Target, phage tail tube protein from Pseudomonas (possibly one domain of it): MGWQIKVVQGAVVKINGEKQTIPADQIREVQTVQIGKPAFKEDSETWSKGFKAETTLGLLVWEVTFSLDQSGADLENSCLASAPEGVEVVEGPKFELVECESDNG
Starting binder, a nanobody numbered sequentially along the chain: QVQLQESGGGLVQPGGSLRLSCIASGRTEGVFRMGWFRQVPGKERTFVSGIRVFPGSTYYVNSVKGRFTISRDRAKNTVYLQMNSLKPEDTAVYYCAAADILTGDVYWGQGTQVTVSS

In silico complex, binder last:
């Protein structure tokens, strides 16, 4: 794969009602980057990649969905996949697809 | 690990209804999608319906739209498949599945038989 998904903006959360910022570099790709094919959709061209951030109350996990075709990958959306009790996401992170010459982590 | 326990299969006449249940237990904090697949002998397991844990969006293969409804009870950690207007072509073993985004694993139940025949 000649592409990767980069976190370009961090998240704003509330932990027990108090706002905090999670920097982009603390939101990390989960080592297992794809979950089955297709990811519980009829459309076999759609895949998911997880991103996580640790908080004092537990893990925040986002799902970034993307599609693959002959021209490469296209970002479709991102959404919260899991959150511990007491943590509210006020503004989620932003993701971008970045092209690269060779696969890297 | 995630364990899935299915129930609700059986024999029904064409036009009948069944409700399948799937209870998830174990370490479910990474589960972000659950759904149903089905398999007939000699063929691959195929997608039937799915639900996203957040925000609860639902998905269906075209052949079951309008007849099947997937739903989730978060308090019971249970997913249901309400199957109405059943046809002989719906005859299959139905499997519950759960996808875990933290491990990348998909967990499966043991399956429940649904038979639609006169």
């Amino acid at each position: 794969m000649g592409w990767q998904i980069k976190v370009v903006q961090g998240a704003v959360v509330k932990i027990n009602g108090e706002k905090q910022t999670i920097p982009a570099d603390q939101i990390r790709e989960v080592q297992t980057v794809q979950i089955g094919k297709p990811a519980f959709k009829e459309d076999s061209e759609t895949w998911s990649k997880g991103f996580k951030a640790e908080t004092t109350l537990g893990l925040l996990v986002w799902e970034v969905t993307f599609s693959l075709d002959q021209s490469g990958a296209d970002l479709e959306n991102s959404c919260l996949a899991s959150a511990p009790e007491g943590v509210e996401v006020v503004e989620g992170p932003k993701f971008e697809l970045v092209e690269c010459e060779s696969d890297n982590g | 690990q995630v364990q899935l326990q299915e129930s609700g299969g059986g024999l029904v006449q064409p036009g009948g209804s069944l409700r399948l249940s799937c209870i998830a237990s174990g370490r479910t904090e990474g589960v972000f999608r659950m759904g149903w697949f089905r398999q007939v002998p000699g063929k691959e397991r195929t997608f039937v319906s799915g639900i996203r844990v957040f925000p609860g969006s639902t998905y269906y293969v075209n052949s079951v739209k309008g007849r099947f409804t997937i739903s989730r009870d978060r308090a019971k950690n249970t997913v249901y498949l309400q199957m109405n207007s059943l046809k002989p072509e719906d005859t299959a073993v139905y499997y519950c599945a759960a996808a875990d985004i933290l491990t990348g694993d998909v967990y499966w139940g043991q399956g429940t038989q649904v038979t639609v025949s006169s």

Structures and binding outcomes here are all computed, not measured, so read them as model predictions rather than experimental findings.

The first round pairs Y59R in CDR2 with V106Y in CDR3. In the starting binder, Tyr59 lies against the target's Lys41, while Val106 only grazes the target's Phe40. The effect of Y59R plus V106Y on binding is predicted to be neutral, so the start remains the running best. Arg59 makes only faint contact with the target's Lys41 and Glu42, whereas Tyr106 rests on Ala39 and Phe40, and the binder's Phe37 also reaches Ala39. A likely reading is that the aromatic contact gained at 106 offsets the one given up at 59, where Arg meets a like-charged Lys.

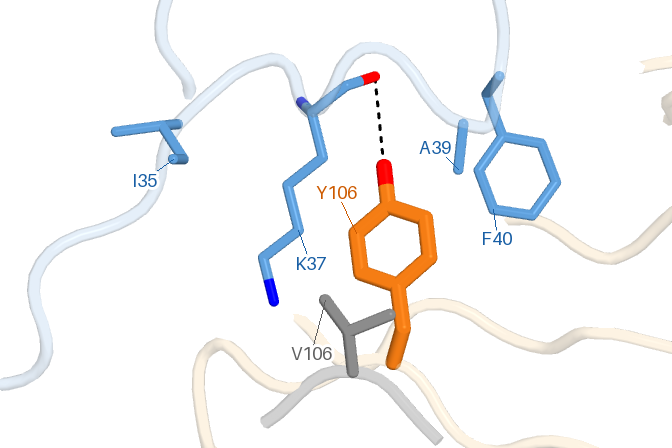
Close-up of V106Y, with the old side chain in gray, the new one in orange and the target's Ile35, Lys37, Ala39 and Phe40 in blue. Throughout, dashed lines are the polar contacts of just the one model drawn; the text goes by what most predictions agree on, which may be fewer bonds.

The next round makes two CDR3 swaps, A99P and G104P. Ala99 sits against the target's Phe40, and Gly104 lightly touches Ile35. All told, the A99P/G104P variant is predicted to bind the target much more weakly, and neither swap is kept. The model finds no dependable placement for the new loop, so its contacts can't be read. Proline restricts a backbone, and two of them may keep CDR3 from taking the shape it needs; the pair doesn't show which one matters more.

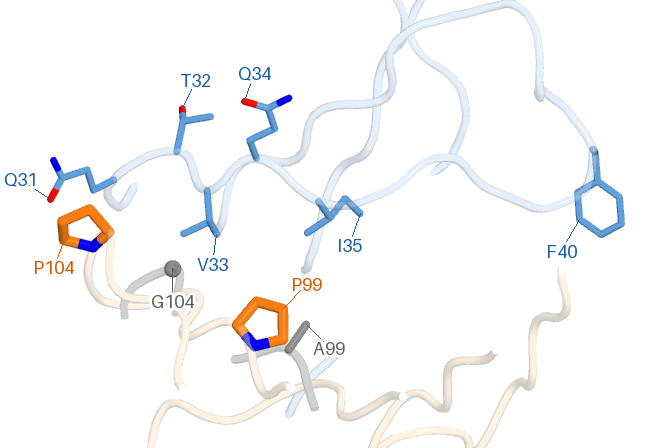
Close-up of A99P and G104P beside the target's Gln31, Thr32, Val33, Gln34, Ile35 and Phe40.

Now CDR1: F32Y with R33S. Phe32 packs against the target's Ile35, Glu63 and Ala81. Arg33 forms a salt bridge with Glu63 and lies against Phe40, though it also sits near the like-charged Lys41. Following F32Y and R33S, this binder is expected to bind the target less tightly, so the start still stands. The new side chains have no reliable pose. Serine is short and uncharged, so it can't replace the salt bridge to Glu63, which is a plausible part of the loss.

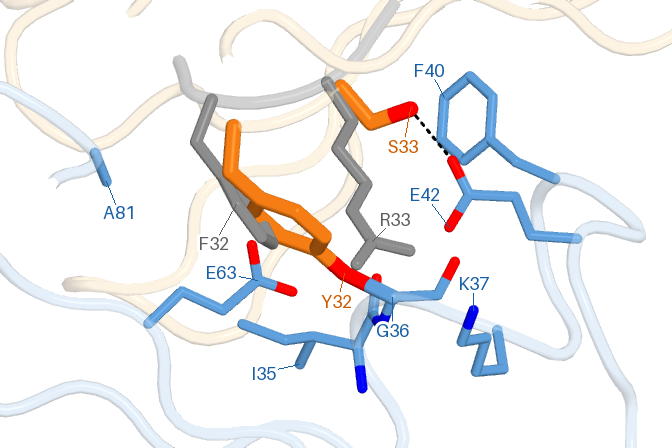
Close-up of F32Y and R33S near the target's Ile35, Gly36, Lys37, Phe40, Glu42, Glu63 and Ala81.

G35A in CDR1 joins L102A in CDR3. Gly35 has only slight contact with the target's Phe40; Leu102 packs against Leu59 and Val61. Against the running best, G35A plus L102A is predicted to leave the binder a far poorer one, and both swaps are dropped. No trustworthy pose emerges. Cutting Leu102 down to Ala removes most of an apolar side chain that faces apolar residues, which probably hurts, although G35A isn't tested apart from it.

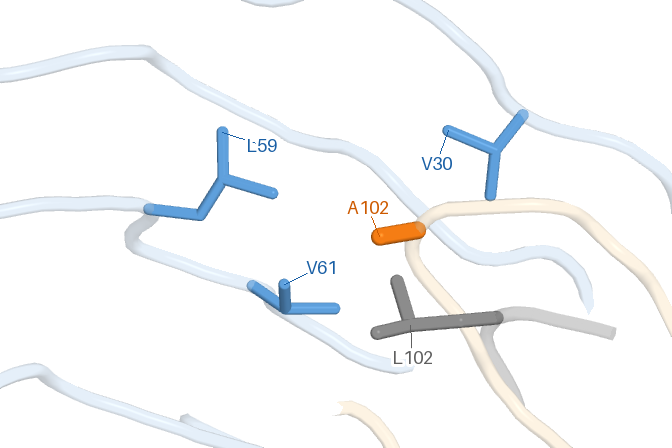
Close-up of L102A facing the target's Val30, Leu59 and Val61.

This round pairs F32W in CDR1 with F54D in CDR2. Phe32 has the contacts described above, and Phe54 packs against the target's Leu80, Ala81 and Ser82. The F32W/F54D variant probably binds far less strongly, by the model's estimate, and the start is retained. The variant's interface is not resolved with any confidence. Asp54 would put a negative charge where an aromatic ring met a mostly apolar patch, a likely cost; whether Trp32 adds to it is unknown.

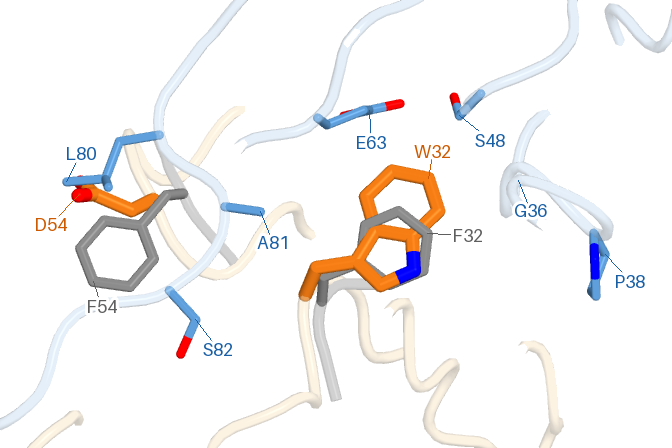
Close-up of F32W and F54D with the target's Gly36, Pro38, Ser48, Glu63, Leu80, Ala81 and Ser82.

R33Q in CDR1 comes with I101A in CDR3. Arg33 still holds its salt bridge with the target's Glu63, and Ile101 packs against Ile35, Gly50 and Glu63. The effect of R33Q plus I101A on binding is predicted to be negative, and nothing carries forward. The model offers no firm pose. One swap removes a charge and the other shrinks an apolar side chain, and either could contribute.

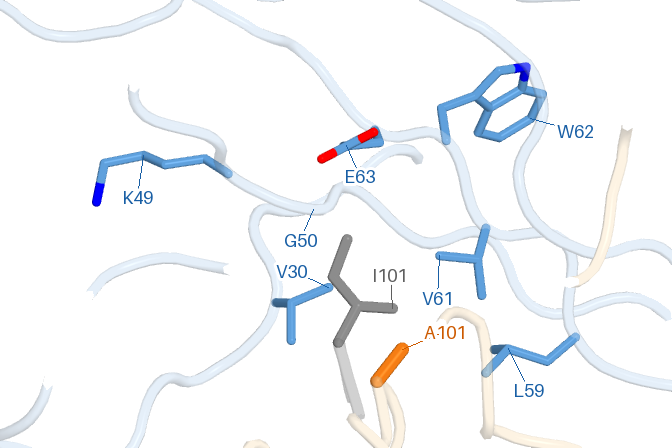
Close-up of I101A near the target's Val30, Lys49, Gly50, Leu59, Val61, Trp62 and Glu63.

F32Y returns, this time beside R33Q. The old residues are again Phe32, on the target's Ile35, Glu63 and Ala81, and Arg33, on Phe40 and Glu63. All told, the F32Y/R33Q variant is predicted to bind the target no differently, so the running best is unchanged. Tyr32 keeps its contacts with Glu63 and Ala81, and Gln33 stays against Phe40 without the salt bridge. With Tyr32 present, then, Gln33 is predicted to serve better than Ser33, perhaps because its longer side chain still reaches the target.

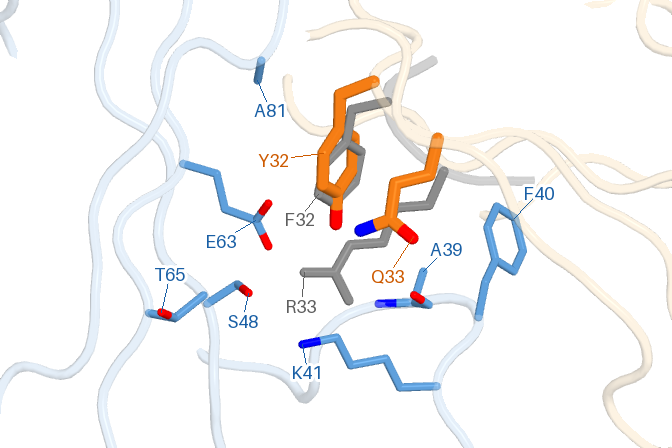
Close-up of R33Q and F32Y with the target's Ala39, Phe40, Lys41, Ser48, Glu63, Thr65 and Ala81.

P55T in CDR2 is combined with A99E in CDR3. Pro55 has no steady contact with the target, and Ala99 packs against Phe40. Following P55T and A99E, this binder is expected to bind the target more tightly, and both swaps carry forward as the new running best. Thr55 now touches the target's Cys79, and Glu99 keeps the contact with Phe40. Elsewhere, Phe54 adds Ala83 and Tyr59 adds Glu42, while Arg33 loses its salt bridge with Glu63. The extra contacts may outweigh that loss, but the gain can't be assigned to either swap.

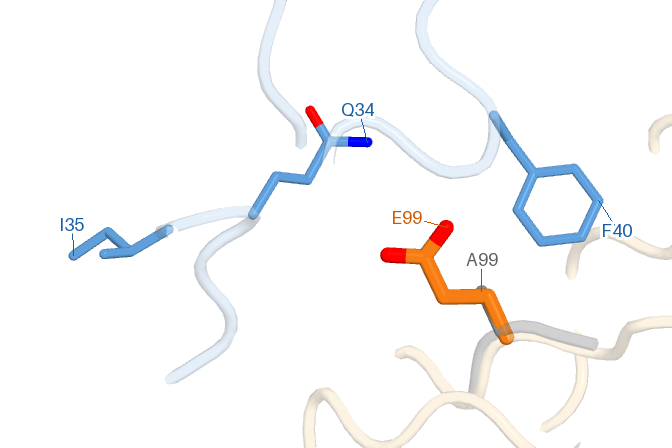
Close-up of A99E beside the target's Gln34, Ile35 and Phe40.

On this new background, F54N in CDR2 is paired with A98M in CDR3. Phe54 packs against the target's Leu80, Ala81, Ser82 and Ala83; Ala98 barely meets Phe40. Against the running best, F54N plus A98M is predicted to leave the binder a far poorer one, so neither is kept. The pose is unreliable. Asn is polar and smaller than Phe, a poor match for this largely apolar patch, though Met98 could share the blame.

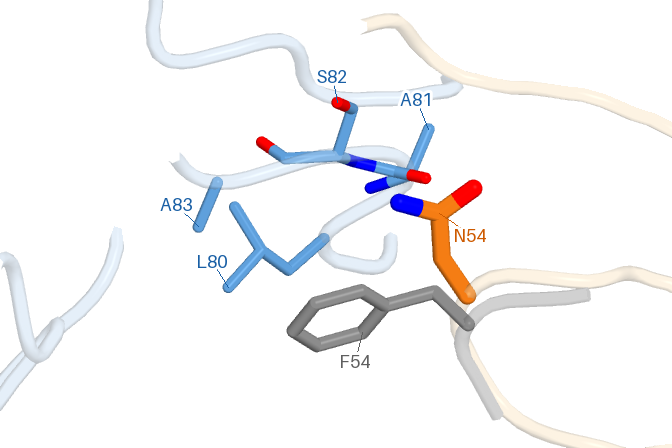
Close-up of F54N, with the variant laid onto the earlier design's pose, near the target's Leu80, Ala81, Ser82 and Ala83.

Two CDR3 swaps follow, A97L and G104Q. Ala97 packs against the target's Phe40, and Gly104 is loosely near Thr32 and Val33. The A97L/G104Q variant probably binds less strongly, according to the model, and the running best stays put. Leu97 holds Phe40 and adds Ala39, while Gln104 settles on Thr32. On paper these are gains, so the contacts don't explain the result.

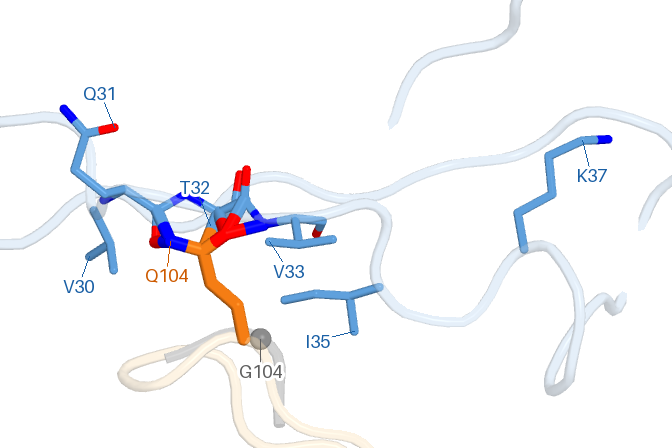
Close-up of G104Q among the target's Val30, Gln31, Thr32, Val33, Ile35 and Lys37.

F32Y is tried again, now with G35R, also in CDR1. In the running best, Phe32 packs against the target's Ser48 and Glu63, and Gly35 grazes Phe40. The effect of F32Y plus G35R on binding is predicted to be strongly negative, and both are set aside. Tyr32 touches Gln34, Ser48 and Glu63, but Arg35 finds only weak contact with Ile35 and Gly36. The whole pose shifts, costing Glu29's backbone hydrogen bond to Ser82, Arg33's contact with Phe40 and Thr55's with Cys79. Since F32Y is tolerated beside R33Q in the earlier background, the bulky, charged Arg35 is the likelier culprit.

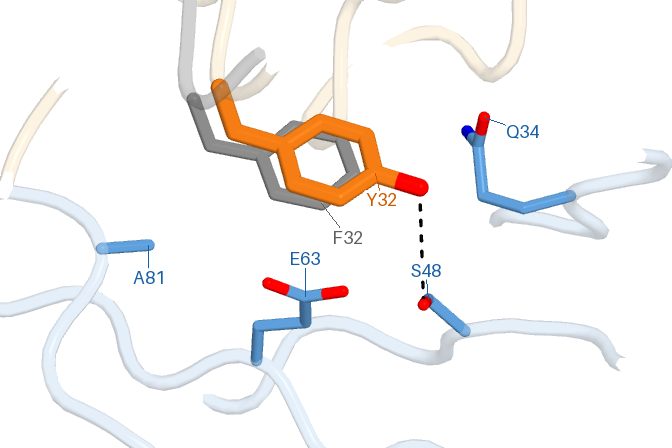
Close-up of F32Y with the target's Gln34, Ser48, Glu63 and Ala81.

Y59W in CDR2 goes with I101R in CDR3. Tyr59 packs against the target's Glu42. Ile101 makes a backbone hydrogen bond to Thr32 and packs against Lys49, Gly50 and Glu63. All told, the Y59W/I101R variant is predicted to bind the target much more weakly, leaving the running best in place. No clear pose is found. Arg101 would bring a positive charge near Lys49 in place of an apolar side chain, a plausible penalty, with Trp59's share unknown.

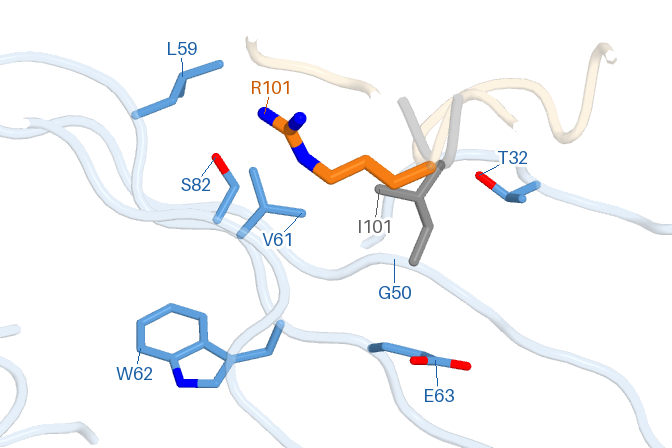
Close-up of I101R, with the variant laid onto the earlier design's pose, near the target's Thr32, Gly50, Leu59, Val61, Trp62, Glu63 and Ser82.

R52K in CDR2 and D100E in CDR3 both preserve charge. Arg52 packs against the target's Glu63 and forms a salt bridge with it, while Asp100 has no steady contact. Following R52K and D100E, this binder is expected to bind the target far less tightly, so neither swap advances. The new contacts can't be read with confidence. Because both charges survive, charge alone doesn't account for the drop, and the cause stays open.

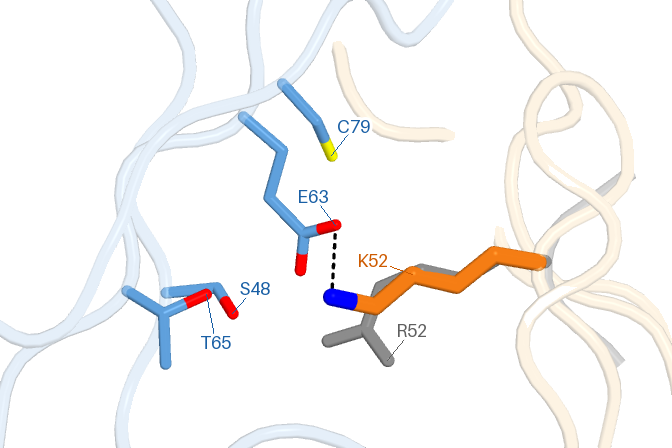
Close-up of R52K near the target's Ser48, Glu63, Thr65 and Cys79.

G35Y in CDR1 is matched with G50E in CDR2. Both glycines only brush the target's Phe40. Against the running best, G35Y plus G50E is predicted to leave the binder a poorer one, and the glycines remain. Tyr35 packs against Phe40, Glu50 forms a salt bridge with Lys41, and Arg33 regains its own with Glu63. Yet the pose shifts, and Arg33 and Ala97 lose Phe40 while Tyr59 loses Glu42. Larger side chains at these two glycines may displace neighbors that were already well placed.

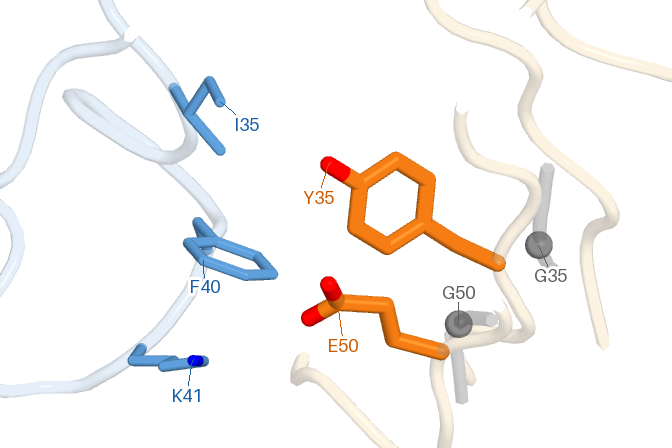
Close-up of G35Y and G50E with the target's Ile35, Phe40 and Lys41.

E99L and V106T both fall in CDR3. Glu99 packs against the target's Phe40, and Val106 has no steady contact. The E99L/V106T variant probably binds more strongly, in the model's view, and both swaps join P55T in the new running best. Leu99 packs against Val33 and Ile35; Thr106 still has no steady contact. The pose shifts: Phe32 gains Val33 and Ile35, and Arg33 gains Ile35. In exchange, Glu29 loses its backbone hydrogen bond to Ser82, Arg33 loses Phe40 and Tyr59 loses Glu42. Apolar Leu99 suits its apolar neighbors, a likely source of the gain, though V106T isn't isolated.

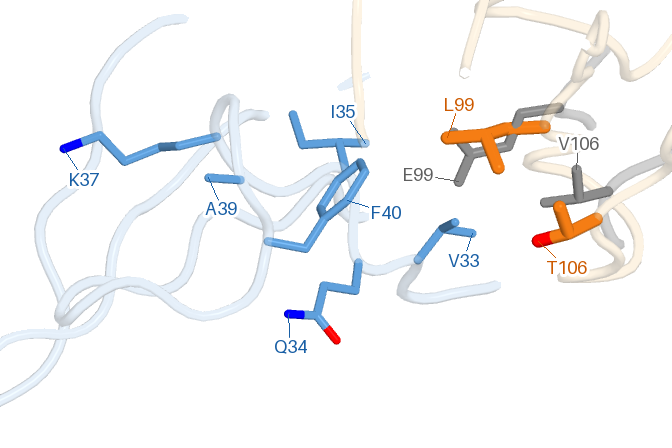
Close-up of E99L and V106T beside the target's Val33, Gln34, Ile35, Lys37, Ala39 and Phe40.

D100V is paired with I101Q, again in CDR3. Asp100 only skims the target's Val33. Ile101 shares a backbone-to-backbone hydrogen bond with Gln31 and packs against Val33, Ser48 and Gly50. The effect of D100V plus I101Q on binding is predicted to be strongly negative, and the running best is kept. The model can't place the variant reliably. Gln101 swaps an apolar side chain for a polar one, a probable cost, while the part played by Val100 is unclear.

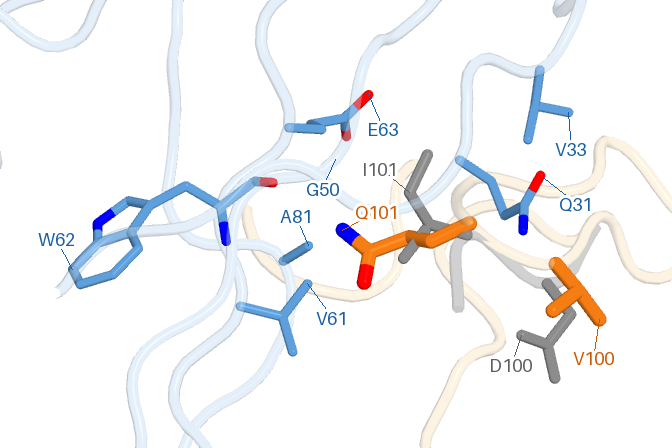
Close-up of I101Q and D100V, with the variant laid onto the earlier design's pose, near the target's Gln31, Val33, Gly50, Val61, Trp62, Glu63 and Ala81.

The best design overall is therefore the one carrying P55T, A99L and V106T relative to the start. It is predicted to bind far more strongly than the starting binder, with moderate confidence in its modelled interface.

Final binder: QVQLQESGGGLVQPGGSLRLSCIASGRTEGVFRMGWFRQVPGKERTFVSGIRVFTGSTYYVNSVKGRFTISRDRAKNTVYLQMNSLKPEDTAVYYCAALDILTGDTYWGQGTQVTVSS

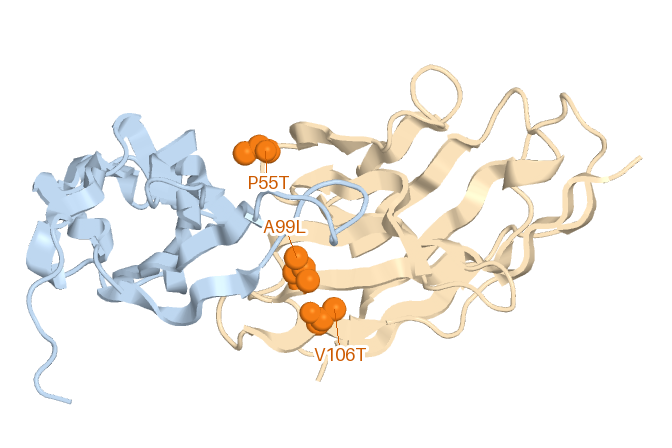
The whole final complex, with the target in pale blue, the binder in pale orange and the side chains that differ from the start as orange spheres.

The predictions favor a binder that sets apolar side chains against this target's apolar strands and keeps positive charge for Glu63. In CDR3, Leu99 meets the target's Val33 and Ile35, Leu102 meets Val30, Leu59 and Val61, and Ile101 sits on Val33, Ser48 and Gly50. Ala, Arg and Gln at 101 all appear in weaker variants, so a mid-sized apolar residue looks safest there, although each is tested alongside another swap. In CDR2, keep Phe54 aromatic for the patch from Leu80 to Ala83; Asp and Asn both feature in much weaker pairs.

Arg52 forms a salt bridge with Glu63, hydrogen-bonds to Asn77 and packs on Cys79. Keep it as Arg, with the caution that Lys is tried only together with D100E. Arg33 also pairs with Glu63, but Gln is tolerated there beside Tyr32, so that charge seems helpful rather than essential. Position 32 wants an aromatic ring: Phe serves well and Tyr can match it, while Trp remains unresolved.

Avoid the paired prolines at 99 and 104, and be wary of replacing Gly35, since Ala, Arg and Tyr there all come in weaker pairs. Position 106 looks permissive. Finally, a new contact is no guarantee of a gain: A97L with G104Q, and G35Y with G50E, both add contacts and are still predicted to bind less well.